The target is a YCII-related domain protein from Actinomycetes. Its binding site spans one face of a helix, a neighboring stretch rich in glutamate, and part of a strand.

Target sequence: MSSYLLSVYNPAGSHEREFGPYPNAADMEAAFARTAEFNEFLQNSGTLVFAAGLSAPTLGVTVAPDGALIDGPAFHAESYLGGFWIIRAADFDVATRIAAQAAVACGGKVEVRQMESPED

The starting design is an 81-residue helical minibinder: PSEEEIREKAEALAEMLRAIAPYSPEFIIRGALSRLVSYHRRRGFSREDLRRVMEEAFELAGIDIEDFPELKEEVLDRYFR

Here is the predicted structure of the unmutated complex.
Amino acid sequence: MSSYLLSVYNPAGSHEREFGPYPNAADMEAAFARTAEFNEFLQNSGTLVFAAGLSAPTLGVTVAPDGALIDGPAFHAESYLGGFWIIRAADFDVATRIAAQAAVACGGKVEVRQMESPED
Amino acid sequence: PSEEEIREKAEALAEMLRAIAPYSPEFIIRGALSRLVSYHRRRGFSREDLRRVMEEAFELAGIDIEDFPELKEEVLDRYFR
Repeated sequence: MSSYLLSVYNPAGSHEREFGPYPNAADMEAAFARTAEFNEFLQNSGTLVFAAGLSAPTLGVTVAPDGALIDGPAFHAESYLGGFWIIRAADFDVATRIAAQAAVACGGKVEVRQMESPED
Repeated sequence: PSEEEIREKAEALAEMLRAIAPYSPEFIIRGALSRLVSYHRRRGFSREDLRRVMEEAFELAGIDIEDFPELKEEVLDRYFR
């Protein structure tokens, strides 16, 4: 079993929009509901290691090696990490199938990367 | 924001909470609250206005807010630093 990071990126400025990355309230509500159901599935199957949504990029701080604090994200980008799952799966193909479910749930692209952590 | 606006936002949040609560997902609930606060704090809603929206929404959704005793203040603290 290996660990995989499944990442959701939201367009820059999403936190300043009433419905975030979604075009309307109905789409946002449906995405939250599908995502909640997906998370329950991961928990019940023993697949979920950890998941979290992140606060707005503008609320973060970037720390330089000399300790300097820079308000906001480390880079200007078209999108920023909005949330993630850490899952356990037998291999990359299984992780990708799980990520397909995540993508349907949240209504956006999900990036899959194997973590370079110890295996069990 | 007027009393009607507070009620309107509480009703909208309650619909979302009812849709996600059956799956017991505190971090998803936190996401919904964060979305509300992130947007509205810059549109004339004070910290107290948004606390009221959250409290009314939990009541309307039939969710005991004391099952999440720190959640609303944690979200408000994050966005009203």

At the start, binder Met16, Ile20 and Ala32 surround target Phe32, while binder Tyr23 and Ile28 lie farther along the same target helix. Binder Lys9 and Arg42 form salt bridges with target Glu18 and Glu16, respectively.

All structures here are predicted, and every effect on binding is computed from them rather than measured. Each mutant makes its swaps in the running best binder, initially the starting design.

## Mutant 1

Problem: What do K9R, I20L and Y23F do in the binder's first helix?

Solution: The calculation strongly disfavors them, and the starting design stays. Originally, binder Lys9 pairs with target Glu18, and binder Ile20 and Tyr23 cover the target helix from Phe32 to Glu40. Although each swap is conservative, the mutant cannot be placed reliably, so its contacts offer no explanation.

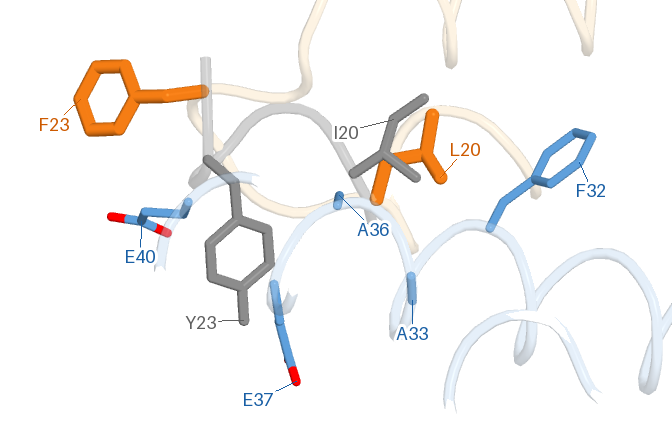
Y23F and I20L near target Phe32, Ala36 and Glu40, with old side chains gray, new ones orange and target residues blue. Each close-up shows one of several predicted models, with close polar atoms joined by dashes; a bond that most other predictions lack is treated as absent in the text.

## Mutant 2

Problem: How does the binder fare with A12M, A19G and Y23H?

Solution: This mutant is favored and becomes the running best. Binder Met12 reaches target Phe19, where alanine had no steady partner, while Gly19 only grazes the target. Binder His23 keeps tyrosine's packing and adds a hydrogen bond to target Glu40, and binder Arg43 gains one to the target's Glu16 backbone. Both nonpolar and polar gains may contribute.

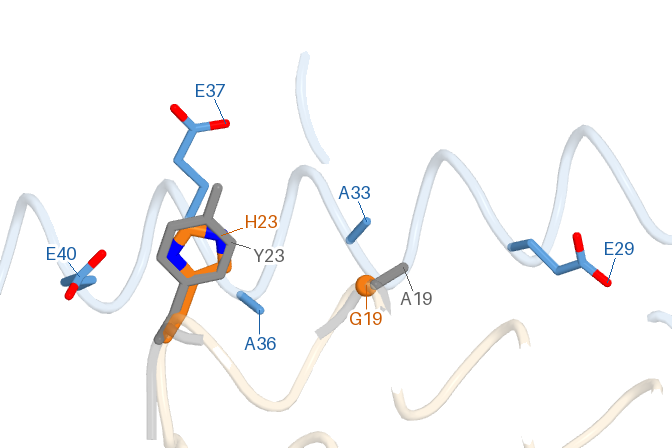
Y23H and A19G beside target Ala33, Ala36, Glu37 and Glu40.

## Mutant 3

Problem: What follows from H23N, P25L and Y39E?

Solution: They are strongly disfavored, leaving no dependable model of the complex. In the running best, binder His23 bonds to target Glu40, binder Pro25 rests on target Ala36, and binder Tyr39 lies across target Glu16, Arg17 and Glu18. Putting a carboxylate beside those last two glutamates could cause repulsion, though that swap is not tested alone.

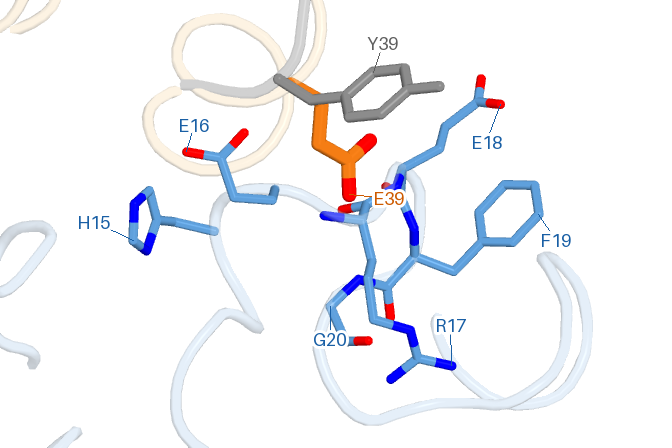
Y39E, laid onto the earlier pose, beside target Glu16, Arg17 and Glu18.

## Mutant 4

Problem: What does Y79H alone do in the binder's fourth helix?

Solution: It is disfavored and set aside. Histidine still contacts target Leu59 but lacks tyrosine's hydrogen bond to the backbone of target Ala56. The shorter, more polar side chain probably fits this patch less well.

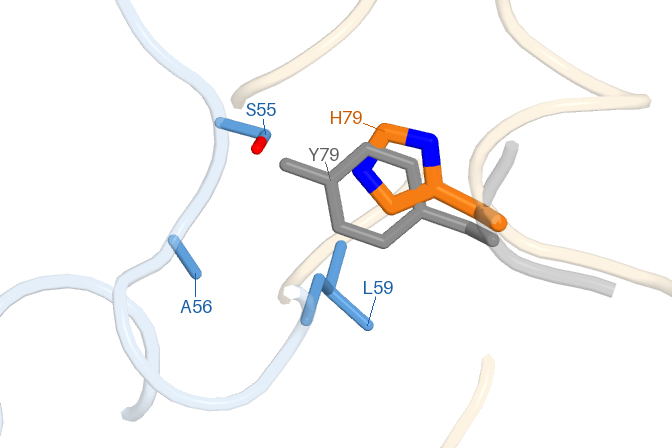
Y79H near target Ser55, Ala56 and Leu59.

## Mutant 5

Problem: How do P25S, G31A and S38D compare with the running best?

Solution: The calculation favors them, and all three carry forward. Binder Ser25 keeps proline's contact with target Ala36, and binder Ala31, like glycine, only brushes target Phe32. Binder Asp38 gives up serine's bond to the target's His15 backbone, but binder Arg42 and Arg35 gain backbone bonds to target His15 and Arg17, respectively. These may outweigh the loss of the binder's Arg35 packing and Tyr79 hydrogen bond.

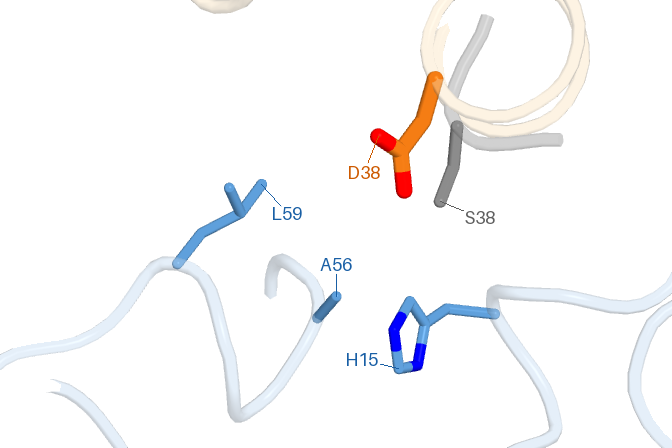
S38D beside target His15, Ala56 and Leu59.

## Mutant 6

Problem: What happens with P22I, near the end of the binder's first helix?

Solution: The swap is disfavored, so proline stays. Either residue merely skims target Glu40, and the contacts do not explain the difference. Proline may help shape the turn into the next helix.

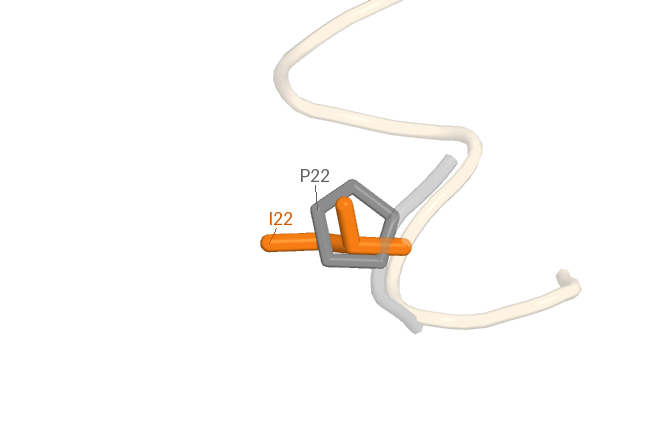
P22I, with no target residue close enough to be drawn.

## Mutant 7

Problem: How does F27V, in the binder's second helix, affect the design?

Solution: It is strongly favored and joins the running best. Phenylalanine touches target Asn39, Ala51 and Ala52, whereas valine touches only Ala51, and binder Ser25 now hydrogen-bonds to target Asn39. The smaller side chain plausibly lets the adjoining binder loop settle into place, so touching more residues need not mean fitting better.

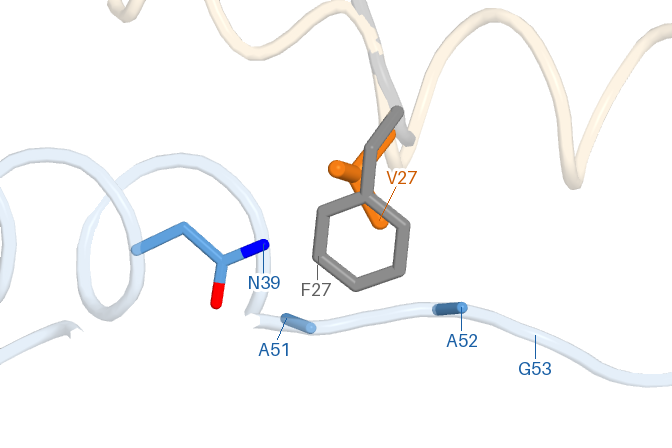
F27V against target Asn39, Ala51 and Ala52.

## Mutant 8

Problem: What comes of combining M16F, I28V, R35Q and R42G?

Solution: The combination is disfavored and dropped. Binder Phe16 and Val28 keep their predecessors' partners, and binder Gln35 retains the backbone bonds to target Arg17 and Glu18. Binder Gly42, however, loses arginine's bond to target His15 and its salt bridge with target Glu16. That loss is a plausible cause, and glycine can also loosen a helix.

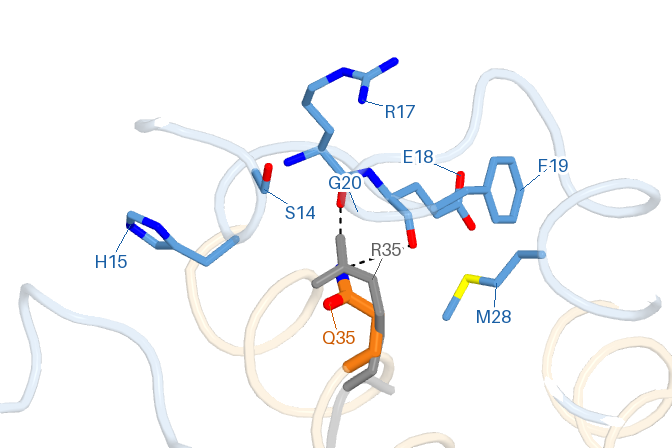
R35Q near target Arg17, Glu18 and Met28.

## Mutant 9

Problem: Where do Y39R, R41Q and R43Y take the design?

Solution: They are strongly disfavored by the calculation, which finds no trustworthy placement. Beforehand, binder Tyr39 covers target Glu16 through Glu18, binder Arg43 bonds to the target's Glu16 backbone, and binder Arg41 hardly reaches target Leu59. Mutants with either charge at binder position 39 fare badly, suggesting that the ring matters, although both carry other swaps.

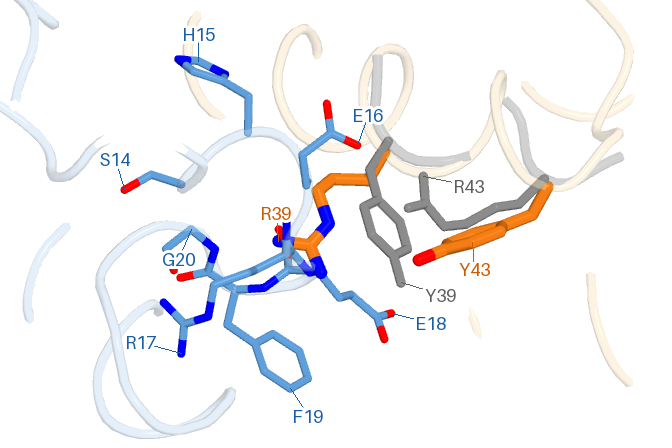
Y39R and R43Y, laid onto the earlier pose, near target Glu16, Arg17 and Glu18.

## Mutant 10

Problem: What is the effect of E15D, H23N and I28V?

Solution: The calculation disfavors this set, and none is kept. Binder Asp15 loses packing on target Glu29 while still placing a like charge beside it. Binder Asn23 packs as histidine does but misses the bond to target Glu40, and binder Val28 keeps isoleucine's partners. These smaller side chains may reach the target helix less well.

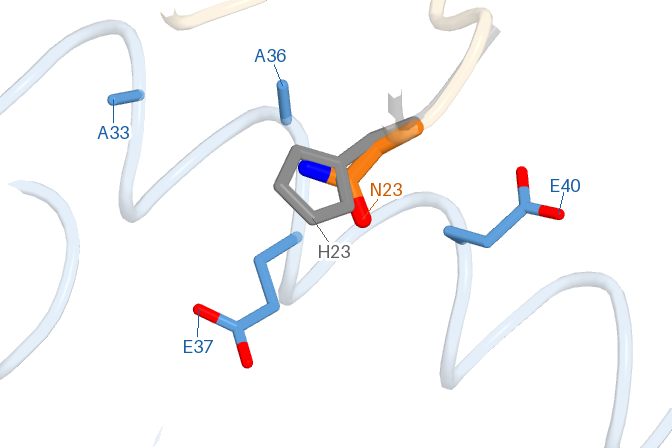
H23N beside target Ala36, Glu37 and Glu40.

## Mutant 11

Problem: How do E15R, S24N, I28M and F68Y fare together?

Solution: They are favored, giving a new running best. Binder Arg15 turns the like-charge encounter with target Glu29 into a salt bridge, a plausible but unisolated gain. Binder Met28 covers target Phe32, Thr35 and Ala36, as isoleucine does. Binder loop positions 24 and 68 make no lasting contact before or after.

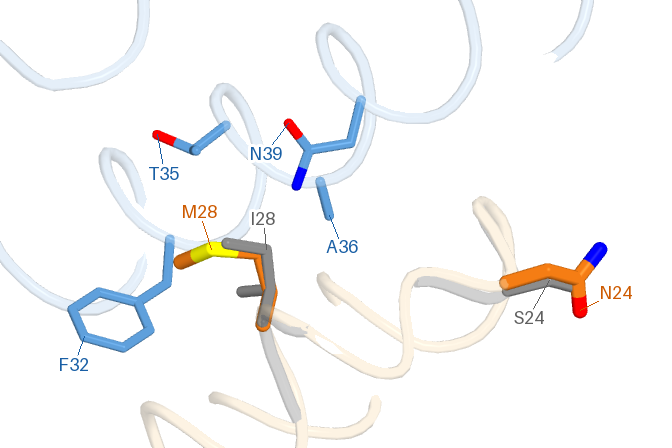
I28M and S24N with target Phe32, Thr35, Ala36 and Asn39.

## Mutant 12

Problem: What results from M12K, M28F and R42K?

Solution: This mutant is strongly disfavored. Binder Lys12 abandons methionine's packing on target Phe19, and binder Lys42 trades the backbone bond to target His15 for a salt bridge with target Glu16. Binder Phe28 keeps the same partners, but its rigid ring may shift the fit, since binder Ser25 loses its bond to target Asn39 and binder Val27 its packing on target Ala51.

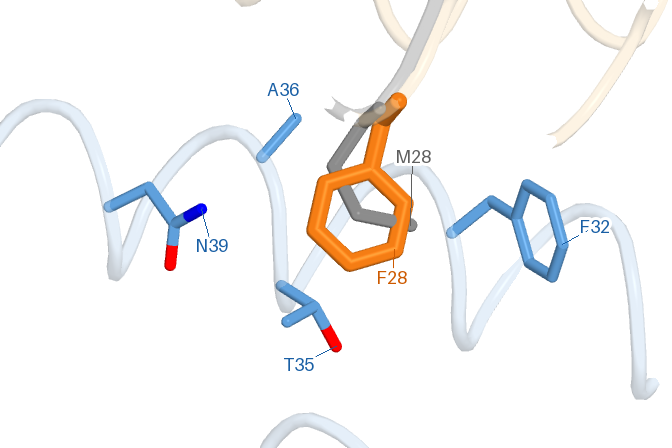
M28F against target Phe32, Thr35, Ala36 and Asn39.

## Mutant 13

Problem: What does the calculation make of R15Y, P22D and R43Y?

Solution: It strongly disfavors them. Binder Tyr15 still lies against target Glu29 but cannot form arginine's salt bridge, and binder His40 loses its packing on target Glu18. Binder positions 22 and 43 remain marginal contacts. Removing two positive charges and adding a negative one probably suits this acidic surface poorly.

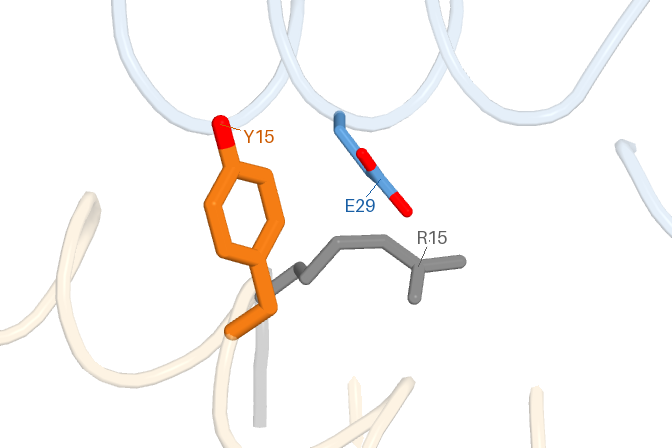
R15Y beside target Glu29.

## Mutant 14

Problem: How does the design respond to V27T?

Solution: The swap is neither favored nor disfavored, so valine stays. Threonine has a similar branched shape and rests on target Ala51 just as valine does. Together with F27V, this suggests that compactness matters more here than being strictly nonpolar.

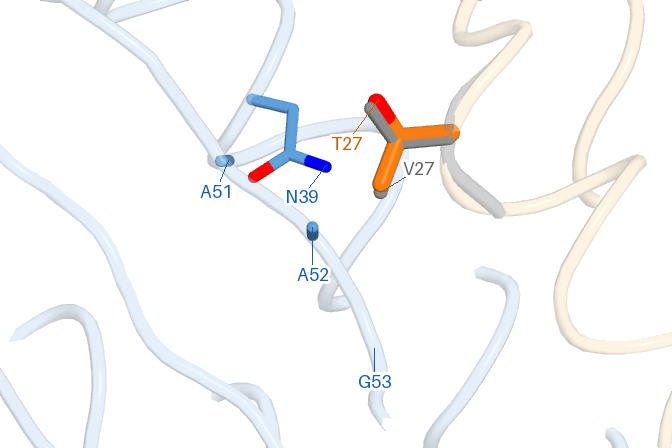
V27T near target Asn39, Ala51 and Ala52.

## Mutant 15

Problem: What happens when R15H, S25E, M28L and D38E come together?

Solution: The set is strongly disfavored. Binder His15 lacks the salt bridge to target Glu29. Binder Glu38 now presses against target His15, whose backbone bond to binder Arg42 disappears. Binder Glu25 and Leu28 preserve the earlier contacts, so the lost polar interactions, or the extra negative charge, may outweigh any added packing.

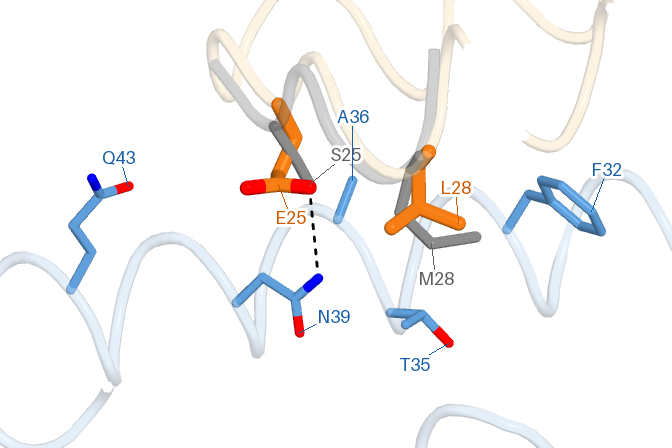
M28L and S25E beside target Phe32, Ala36 and Asn39.

## Mutant 16

Problem: What do K9Q, A31D, A32H and R43G bring?

Solution: The calculation strongly disfavors them and cannot settle on a complex. In the running best, binder Lys9 pairs with target Glu18, binder Arg43 grazes target Glu16, and binder Ala31 and Ala32 face target Phe32. Glutamine cannot supply the ion pair, and charge or bulk may crowd the aromatic ring, though neither idea is tested separately.

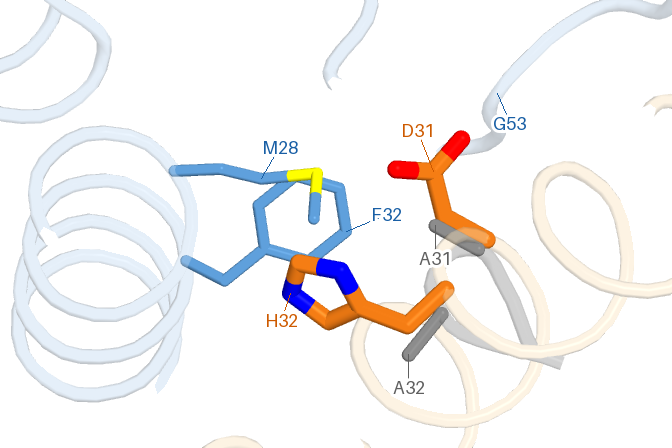
A31D and A32H, laid onto the earlier pose, near target Met28, Phe32 and Gly53.

## Mutant 17

Problem: How does a mutant with P22H, H23N, R35V and R43H fare?

Solution: It is strongly disfavored, and its position on the target is uncertain. Binder Pro22 and Arg43 are peripheral beforehand, but binder His23 bonds to target Glu40, and binder Arg35 to the backbone of target His15, Arg17 and Glu18. Valine's side chain cannot donate hydrogen bonds, which may contribute.

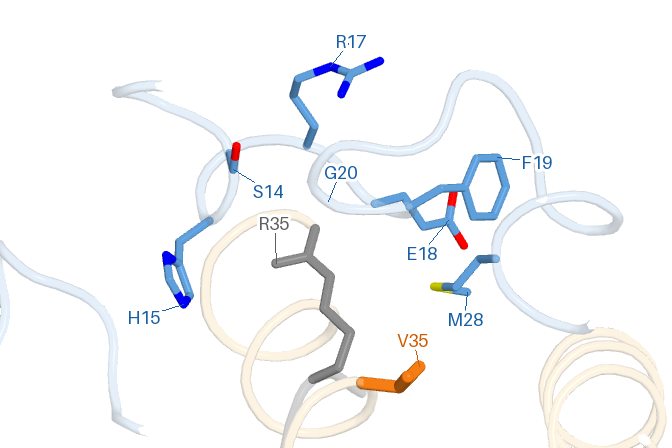
R35V, laid onto the earlier pose, beside target His15, Arg17 and Glu18.

## Mutant 18

Problem: What does M16A do in the binder's first helix?

Solution: The calculation is about indifferent, and methionine is retained. Binder Met16 contacts target Met28, Glu29 and Phe32, whereas alanine scarcely reaches Glu29, and binder Arg15 also loses its packing there. The contacts do not explain why so little changes, but this methionine appears dispensable.

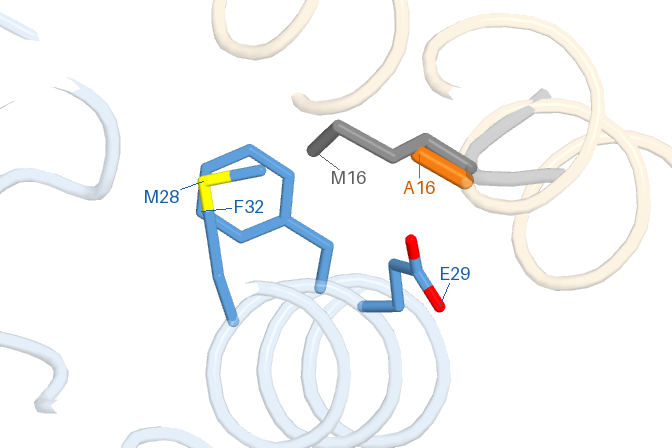
M16A near target Met28, Glu29 and Phe32.

## What the target wants

The overall best is mutant 11, strongly favored over the start: PSEEEIREKAEMLARMLRGIAPHNSEVMIRAALSRLVDYHRRRGFSREDLRRVMEEAFELAGIDIEDYPELKEEVLDRYFR

It carries A12M, E15R, A19G, Y23H, S24N, P25S, F27V, I28M, G31A, S38D and F68Y.

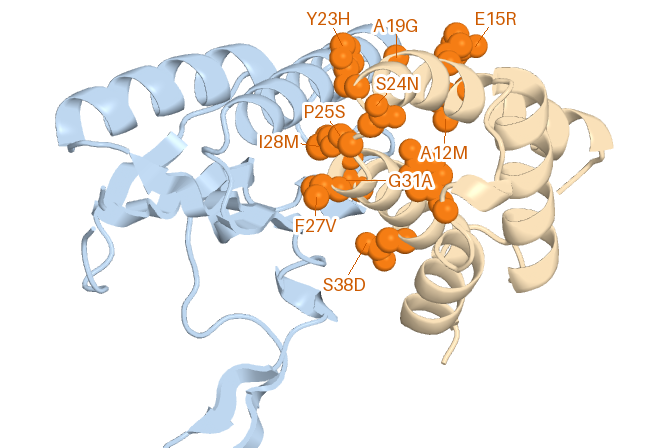
The final complex, with the target pale blue, the binder pale orange and side chains that differ from the start as orange spheres.

The predictions favor a nonpolar center, with binder Ile20, Met28 and a small Ala32 around target Phe32, and binder Met12 on target Phe19. The clearest single-swap lesson is a compact valine or threonine at binder position 27, facing target Ala51. Single swaps also support keeping binder Pro22 and Tyr79.

Around that center, the favored designs complement the target's acids: binder Lys9 meets target Glu18, binder Arg15 meets target Glu29, and binder His23 bonds to target Glu40. Binder Ser25 bonds to target Asn39. Along target His15 through Glu18, binder Arg35 and Arg42 hold the backbone while binder Tyr39 supplies a ring.

The predictions argue against a bulky ring at binder position 27. Less certainly, because those swaps come in groups, they disfavor acids facing the target's glutamates, charge or bulk at binder positions 31 and 32, and removing the backbone-binding side chains.